Scientist: The target is the HIT domain of Arabidopsis thaliana FHIT: SYAFGPYKIDPREVFYATPLSYAMVNLRPLLPAHVLVCPRRLVPRFTDLTADETSDLWLTAQKVGSKLETFHNASSLTLAIQDGPQAGQTVPHVHIHILPRKGGDFEK

The starting nanobody is: QLQLVESGGGLVQAGGSLRLSCTASGSTDVMGWFRQGPGKEREFVAYIYITFGAIYYADSVKGRFTISRDNAKNTLYLQMNSLKSEDTAVYYCAAGKLDSMEFDVWGKGTRVTVSS

Structure prediction before any mutation:
Amino acid sequence: SYAFGPYKIDPREVFYATPLSYAMVNLRPLLPAHVLVCPRRLVPRFTDLTADETSDLWLTAQKVGSKLETFHNASSLTLAIQDGPQAGQTVPHVHIHILPRKGGDFEK
Amino acid sequence: QLQLVESGGGLVQAGGSLRLSCTASGSTDVMGWFRQGPGKEREFVAYIYITFGAIYYADSVKGRFTISRDNAKNTLYLQMNSLKSEDTAVYYCAAGKLDSMEFDVWGKGTRVTVSS
Repeated sequence: SYAFGPYKIDPREVFYATPLSYAMVNLRPLLPAHVLVCPRRLVPRFTDLTADETSDLWLTAQKVGSKLETFHNASSLTLAIQDGPQAGQTVPHVHIHILPRKGGDFEK
Repeated sequence: QLQLVESGGGLVQAGGSLRLSCTASGSTDVMGWFRQGPGKEREFVAYIYITFGAIYYADSVKGRFTISRDNAKNTLYLQMNSLKSEDTAVYYCAAGKLDSMEFDVWGKGTRVTVSS
């Protein structure tokens, strides 16, 4: 029973969790590389996180990102938050996007 | 709303090439190509994260297919080289937002048939 804004997340899609945060795959059909890390509490904006939530969220992202990078034989990570509608956030729940990156993967 | 129109499918001999196009009627964060072969589940082929400038390919097509975009025309391309019979499928263009639980919009598909 994990929430992502108004959505209820199937626990089978959550592959890692702490008392304050969870990680899941993002898009259906499954795209092999895109992971979201979210606080368990429904918090719309980054600045409304508590200190403990902020720390746990980023430490979770660090651990999950490291594993994602290894799993995909990558050499870098992109970690990003779109905070607020004008930054492109469409689900009102804080989430960190994590993508593994390799040489030559840039769009030109 | 947002619409995706594919074109470029057809019949081609093994070893040949085709270029698929997909024109979007509006802006989006992620665009990509999926395909569904006879009796198979839909599978990812290639996609672009527009917001991050990142491109990803399925292992089965790396080195043979190239995804690209023309930003001015909101058009996504898939250049398919060294085609094999297993590439025979209906190819679908799809688009979505970074934080959607699923791709928002799908094209109707364009058929690619690779003959031996």

How does it sit?

Colleague: Numbering sequentially along each chain, binder residues 97 to 103 lie against target N26 to R28, T90 and H95. Binder aromatics cover target P29 to H34, and binder residues 53 and 55 pair with the backbone of target E107 and D105. All structures and binding effects here are computed, not measured.

Scientist: True or false: with G53S+M101R, predicted binding weakens.

Colleague: False; it improves, making this the parent sequence. S53 keeps the backbone bond to target E107. Binder R101 gives up some of methionine's packing but forms a salt bridge with target E13, a plausible source of the gain, though both mutations come together.

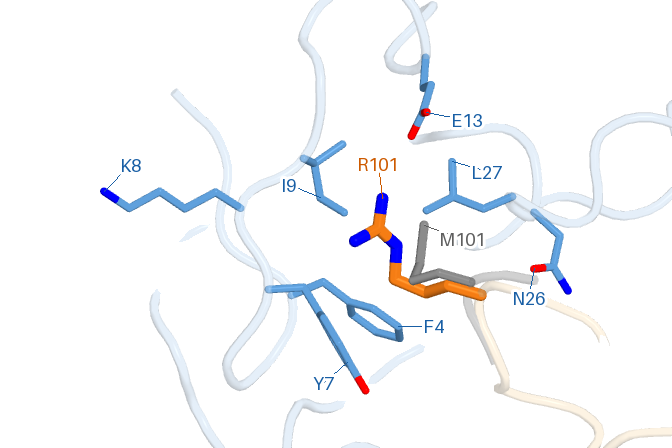
M101R near target F4, I9 and E13, with the old side chain gray, the new orange and the target blue. Dashes in these pictures mark polar contacts in a single prediction; the text goes by what most predictions agree on, which may be fewer bonds.

Scientist: What is the expected affinity change for I55R+S100K?

Colleague: A decrease. R55 gains a salt bridge to target E107, but binder R69 loses its own. K100 drops serine's hydrogen bond with target R28 and only grazes T90.

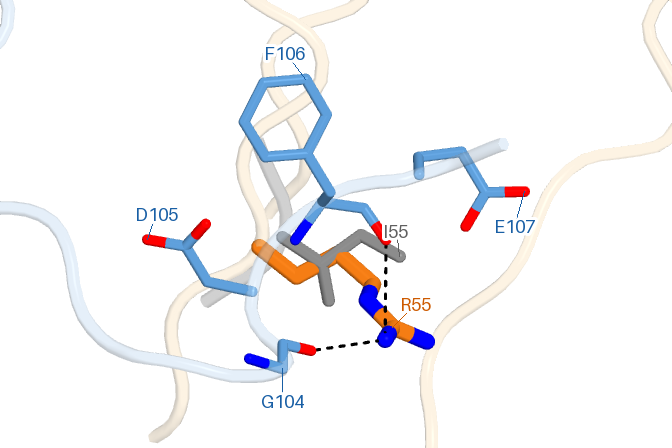
I55R beside target G104 to E107.

Scientist: Is S100W+R101M predicted to be a poorer binder than the parent sequence?

Colleague: Yes, poorer. W100 settles against target F4, Y7 and V91, while M101 lies over by target H34 and L36. The added packing apparently cannot replace the lost bonds to target E13 and R28.

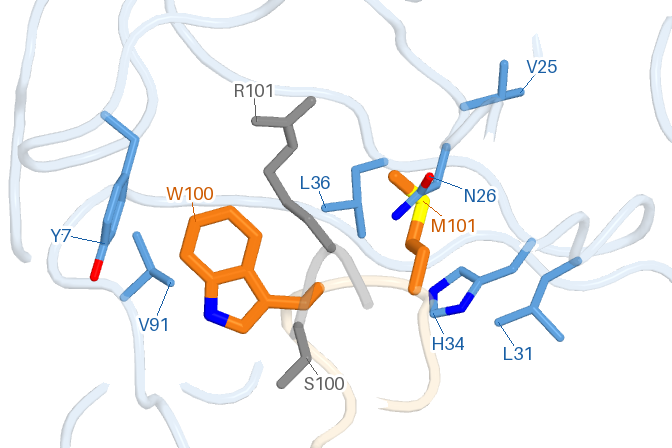
S100W+R101M near target Y7, H34 and V91, with the old binder overlaid on the new pose.

Scientist: True or false: R101M alone weakens predicted binding.

Colleague: True. Methionine keeps the contact with target F4 and the backbone bond to R28 but cannot pair with E13. This isolates arginine's benefit and suggests that its charge matters.

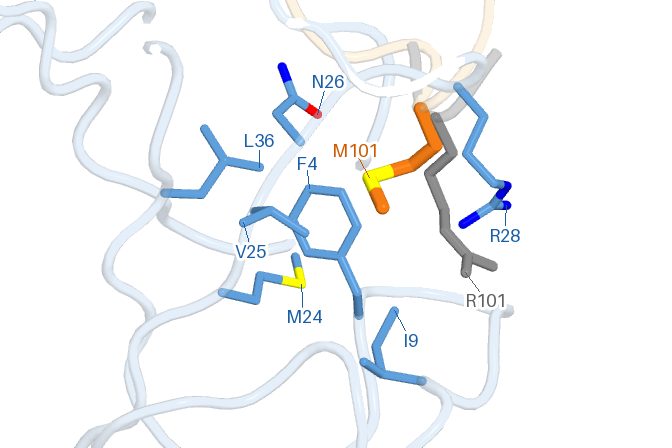
R101M near target F4, M24 and R28.

Scientist: What change is expected from R101W?

Colleague: A decrease. Tryptophan covers target F4, Y7, I9, M24 and L27 but loses the bonds to E13 and R28. Hydrophobic bulk seems a poor substitute for them.

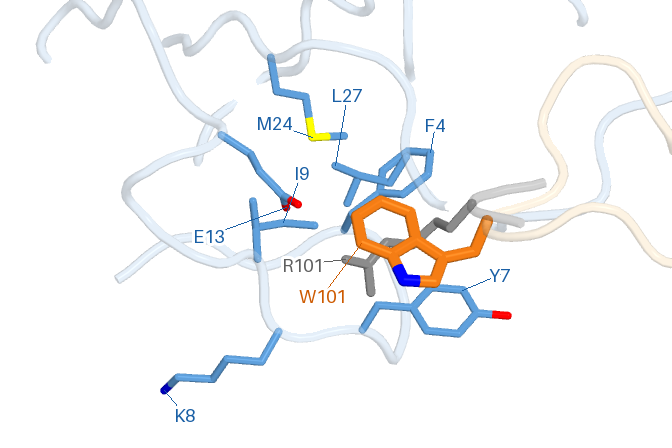
R101W among target F4, Y7, E13 and M24.

Scientist: Is F52I a poorer binder in the predictions?

Colleague: Yes. Phenylalanine spans target T78, A80 and L99, whereas isoleucine misses A80. The flat ring probably covers this strand surface better than a shorter, branched chain.

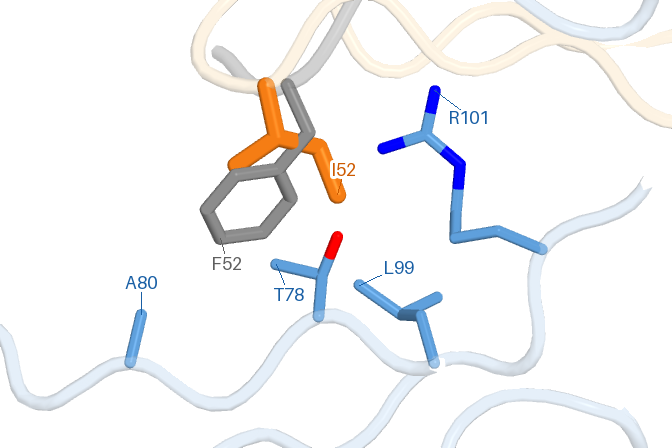
F52I against target T78, A80 and L99.

Scientist: True or false: Y47T is predicted to bind less well.

Colleague: False; it binds better and becomes the parent sequence. Tyrosine rests on target L31, while threonine has no lasting contact. Binder V30 now reaches target L27, but the contacts do not clearly explain the gain.

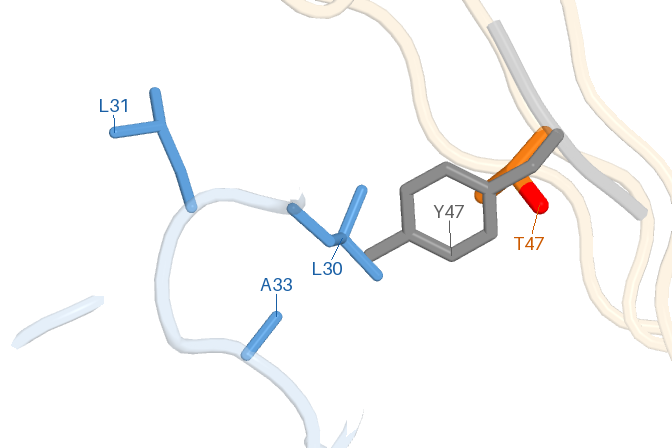
Y47T near target L30, L31 and A33.

Scientist: What is the expected affinity change for F103P?

Colleague: None to speak of, so the parent sequence stays. Proline, which has no backbone NH, loses the bond to target R28 and trades L27 for L30. Binder V30, F34 and T47 also engage target L30, perhaps compensating.

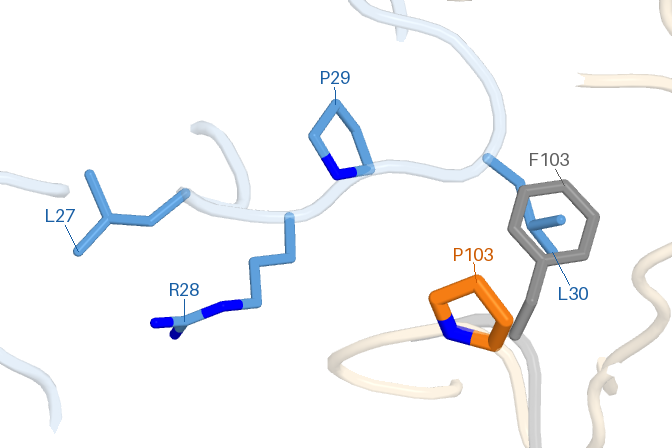
F103P beside target L27 to L30.

Scientist: Is T47Y+T51I+K97H+F103P predicted to be a poorer binder?

Colleague: No, a better one, and the new parent sequence. The restored Y47 meets target L27 and L31, and P103 also touches that L27. Binder H97 rests on target T90, which lysine only brushes, while position 51 still just skims target Q82. No single mutation can take the credit.

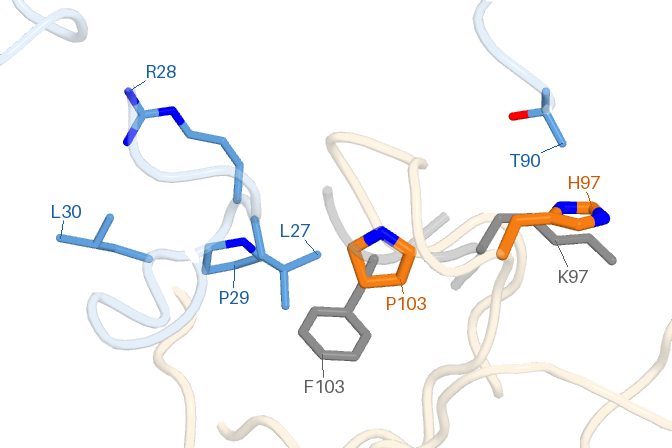
F103P and K97H with target L27 to L30 and T90.

Scientist: True or false: S53G+H97R+R101M+P103F lowers predicted affinity.

Colleague: True, and greatly. M101 loses arginine's bonds to target E13, V25 and N26, and G53 loses a hydrogen bond with target R101. F103 sits on target L30 instead of L27, while R97 keeps the contact with target T90.

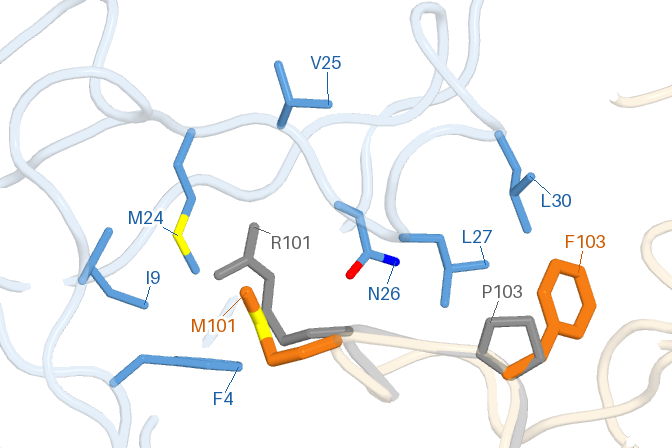
R101M and P103F near target F4, N26, L27 and L30.

Scientist: What should we expect from D99F?

Colleague: A large decrease in predicted affinity. Aspartate hydrogen-bonds to target T90 and H95 and to the backbone of T90 and V91, which a phenyl ring cannot do. The mutant cannot be placed reliably, so its contacts are unknown.

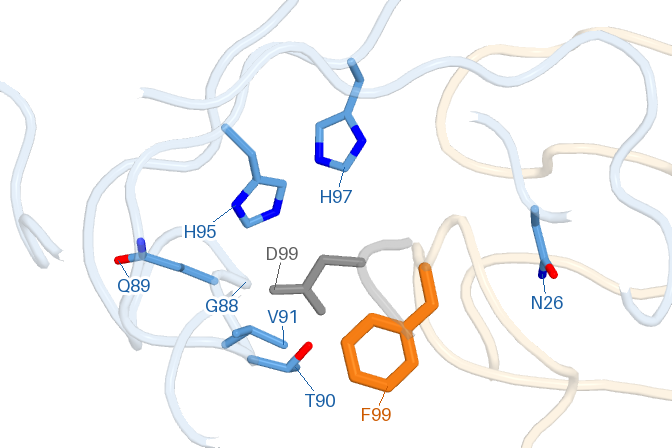
D99F near target T90, V91 and H95.

Scientist: Is S53Y+Y56F modelled as a poorer binder?

Colleague: Yes. Y53 adds packing against target F106. F56 still touches target A33 and L99 but lacks the hydroxyl that bonds to the P100 backbone. That loss may be responsible, though neither mutation is isolated.

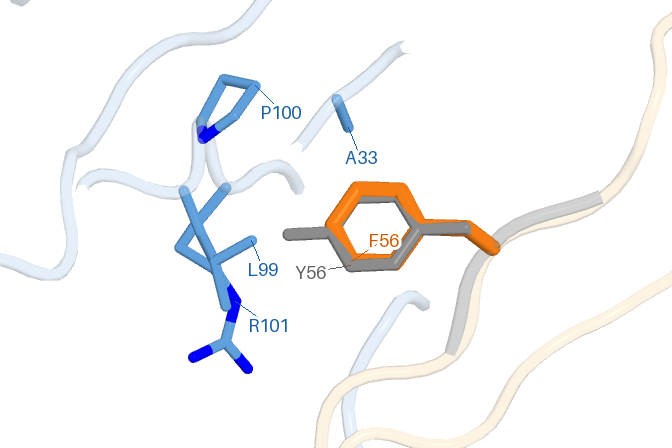
Y56F beside target A33, L99 and P100.

Scientist: True or false: I51T+S53G+H97K+P103F weakens predicted binding.

Colleague: True, by a wide margin. G53 loses the bond with target R101, although F103 regains the one with target R28. Binder positions 51 and 97 keep similar contacts, so the size of the drop is hard to explain.

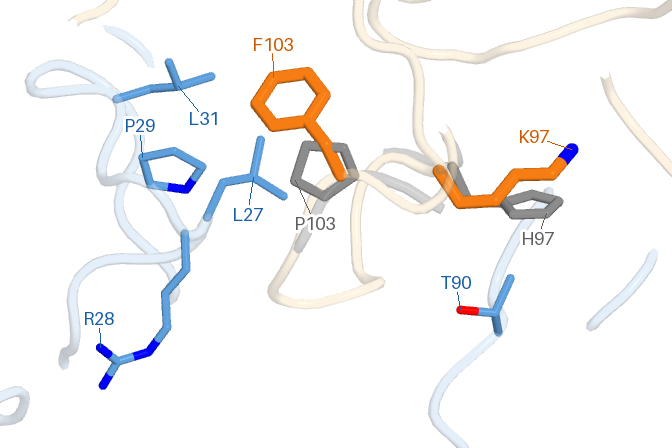
P103F and H97K with target L27, R28, L31 and T90.

Scientist: What is the expected change for I51T+Y56W?

Colleague: A decrease. Position 51 remains at the fringe of target Q82. W56 spreads onto target P32 and P100 but, like phenylalanine, loses the P100 hydrogen bond, again pointing to tyrosine's hydroxyl.

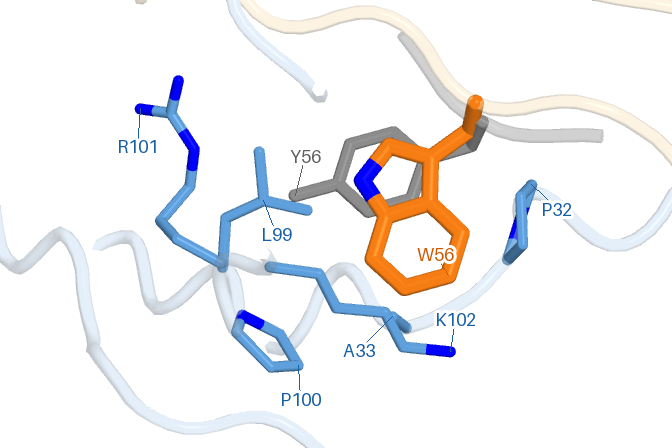
Y56W among target P32, A33, L99 and P100.

Scientist: Is R101M+P103F predicted to bind more poorly?

Colleague: Yes. M101 exchanges arginine's polar bonds for purely hydrophobic contact with target F4, Y7 and L27, and F103 lies on target R28 instead of L27. The drop is smaller than when S53G+H97R accompanies this pair, suggesting that binder S53, H97 or both contribute.

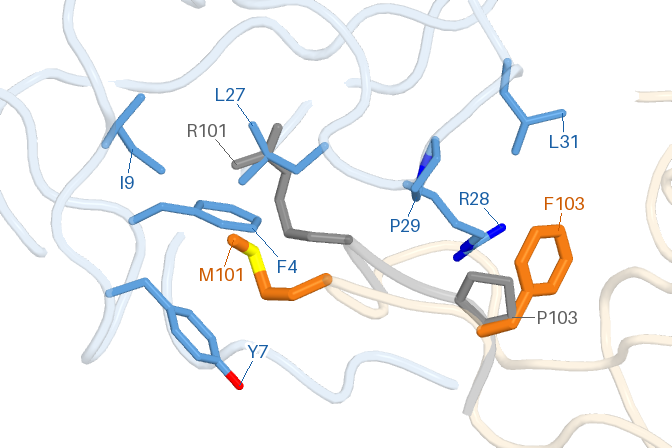
R101M+P103F near target F4, Y7, L27 and R28.

Scientist: True or false: I48R+F52L+Y56V+R101S reduces predicted affinity.

Colleague: True, sharply, and the binder shifts position. R48 gains a salt bridge to target E107, but the smaller L52, V56 and S101 lose target A80, P100 and E13, respectively. One new charge pair seems unable to offset all that.

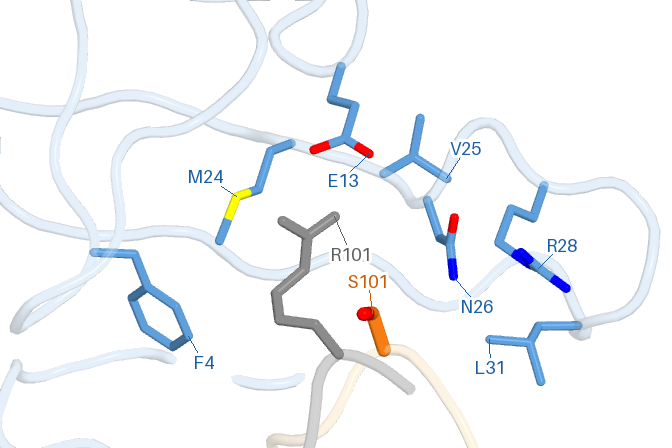
R101S near target F4, E13 and N26.

Scientist: What affinity change is expected for A54E+I55R?

Colleague: A large decrease. In the parent sequence, A54 lies against target R101, and I55 against target E107 while bonding to the D105 backbone. Larger, charged residues may disturb that fit, but there is no trustworthy pose to show how.

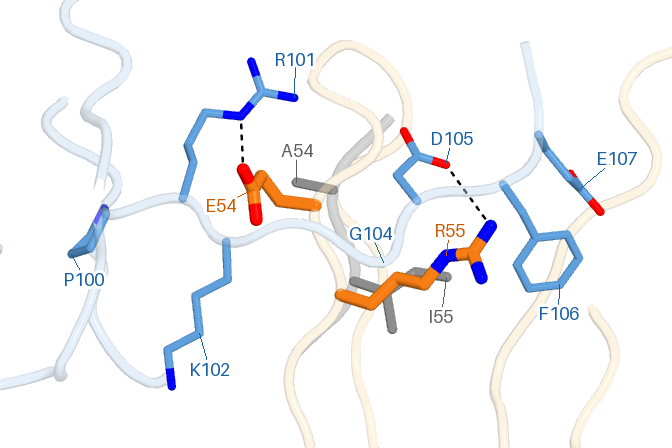
A54E+I55R beside target R101, D105 and E107.

Scientist: Is E102Y predicted to be a poorer binder?

Colleague: No, an equivalent one, and it is not kept. Glutamate hardly reaches target L27 and R28; tyrosine leans on that R28 without evident benefit.

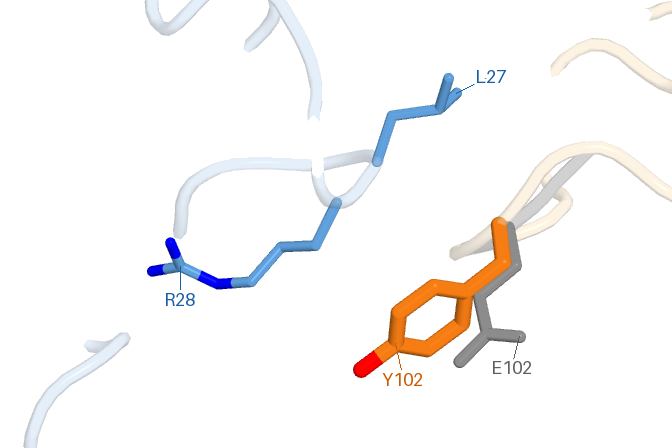
E102Y beside target L27 and R28.

Scientist: Which design comes out best overall?

Colleague: The one carrying T51I+G53S+K97H+M101R+F103P. It is predicted to bind far better than the start, with a confidently modelled interface: QLQLVESGGGLVQAGGSLRLSCTASGSTDVMGWFRQGPGKEREFVAYIYIIFSAIYYADSVKGRFTISRDNAKNTLYLQMNSLKSEDTAVYYCAAGHLDSREPDVWGKGTRVTVSS

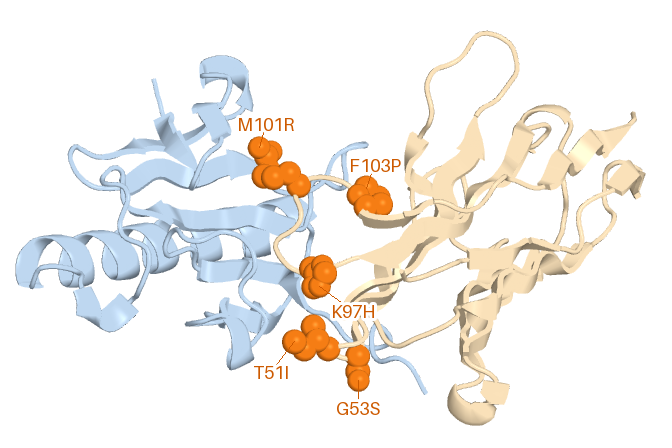
The final complex, with the target pale blue, the binder pale orange and side chains that differ from the start as orange spheres.

Scientist: So what does this target want from a binder?

Colleague: The predictions favor precise polar contacts amid hydrophobic packing. Single mutations support binder R101 facing target E13, binder D99 bonding to target T90, V91 and H95, and binder F52 covering target T78, A80 and L99.

Combined mutations suggest keeping Y56 for its bond to target P100, along with S53, A54 and I55 beside target R101 to E107. Binder I51, H97 and P103 are favored as a group with Y47, although threonine does better at 47 in an earlier background. Binder position 102 accepts glutamate or tyrosine.

The predictions argue against trading the polar bonds of binder positions 56, 99 and 101 for hydrophobic bulk, and against charging 54 and 55 together. Extra contact alone does not reliably improve a design.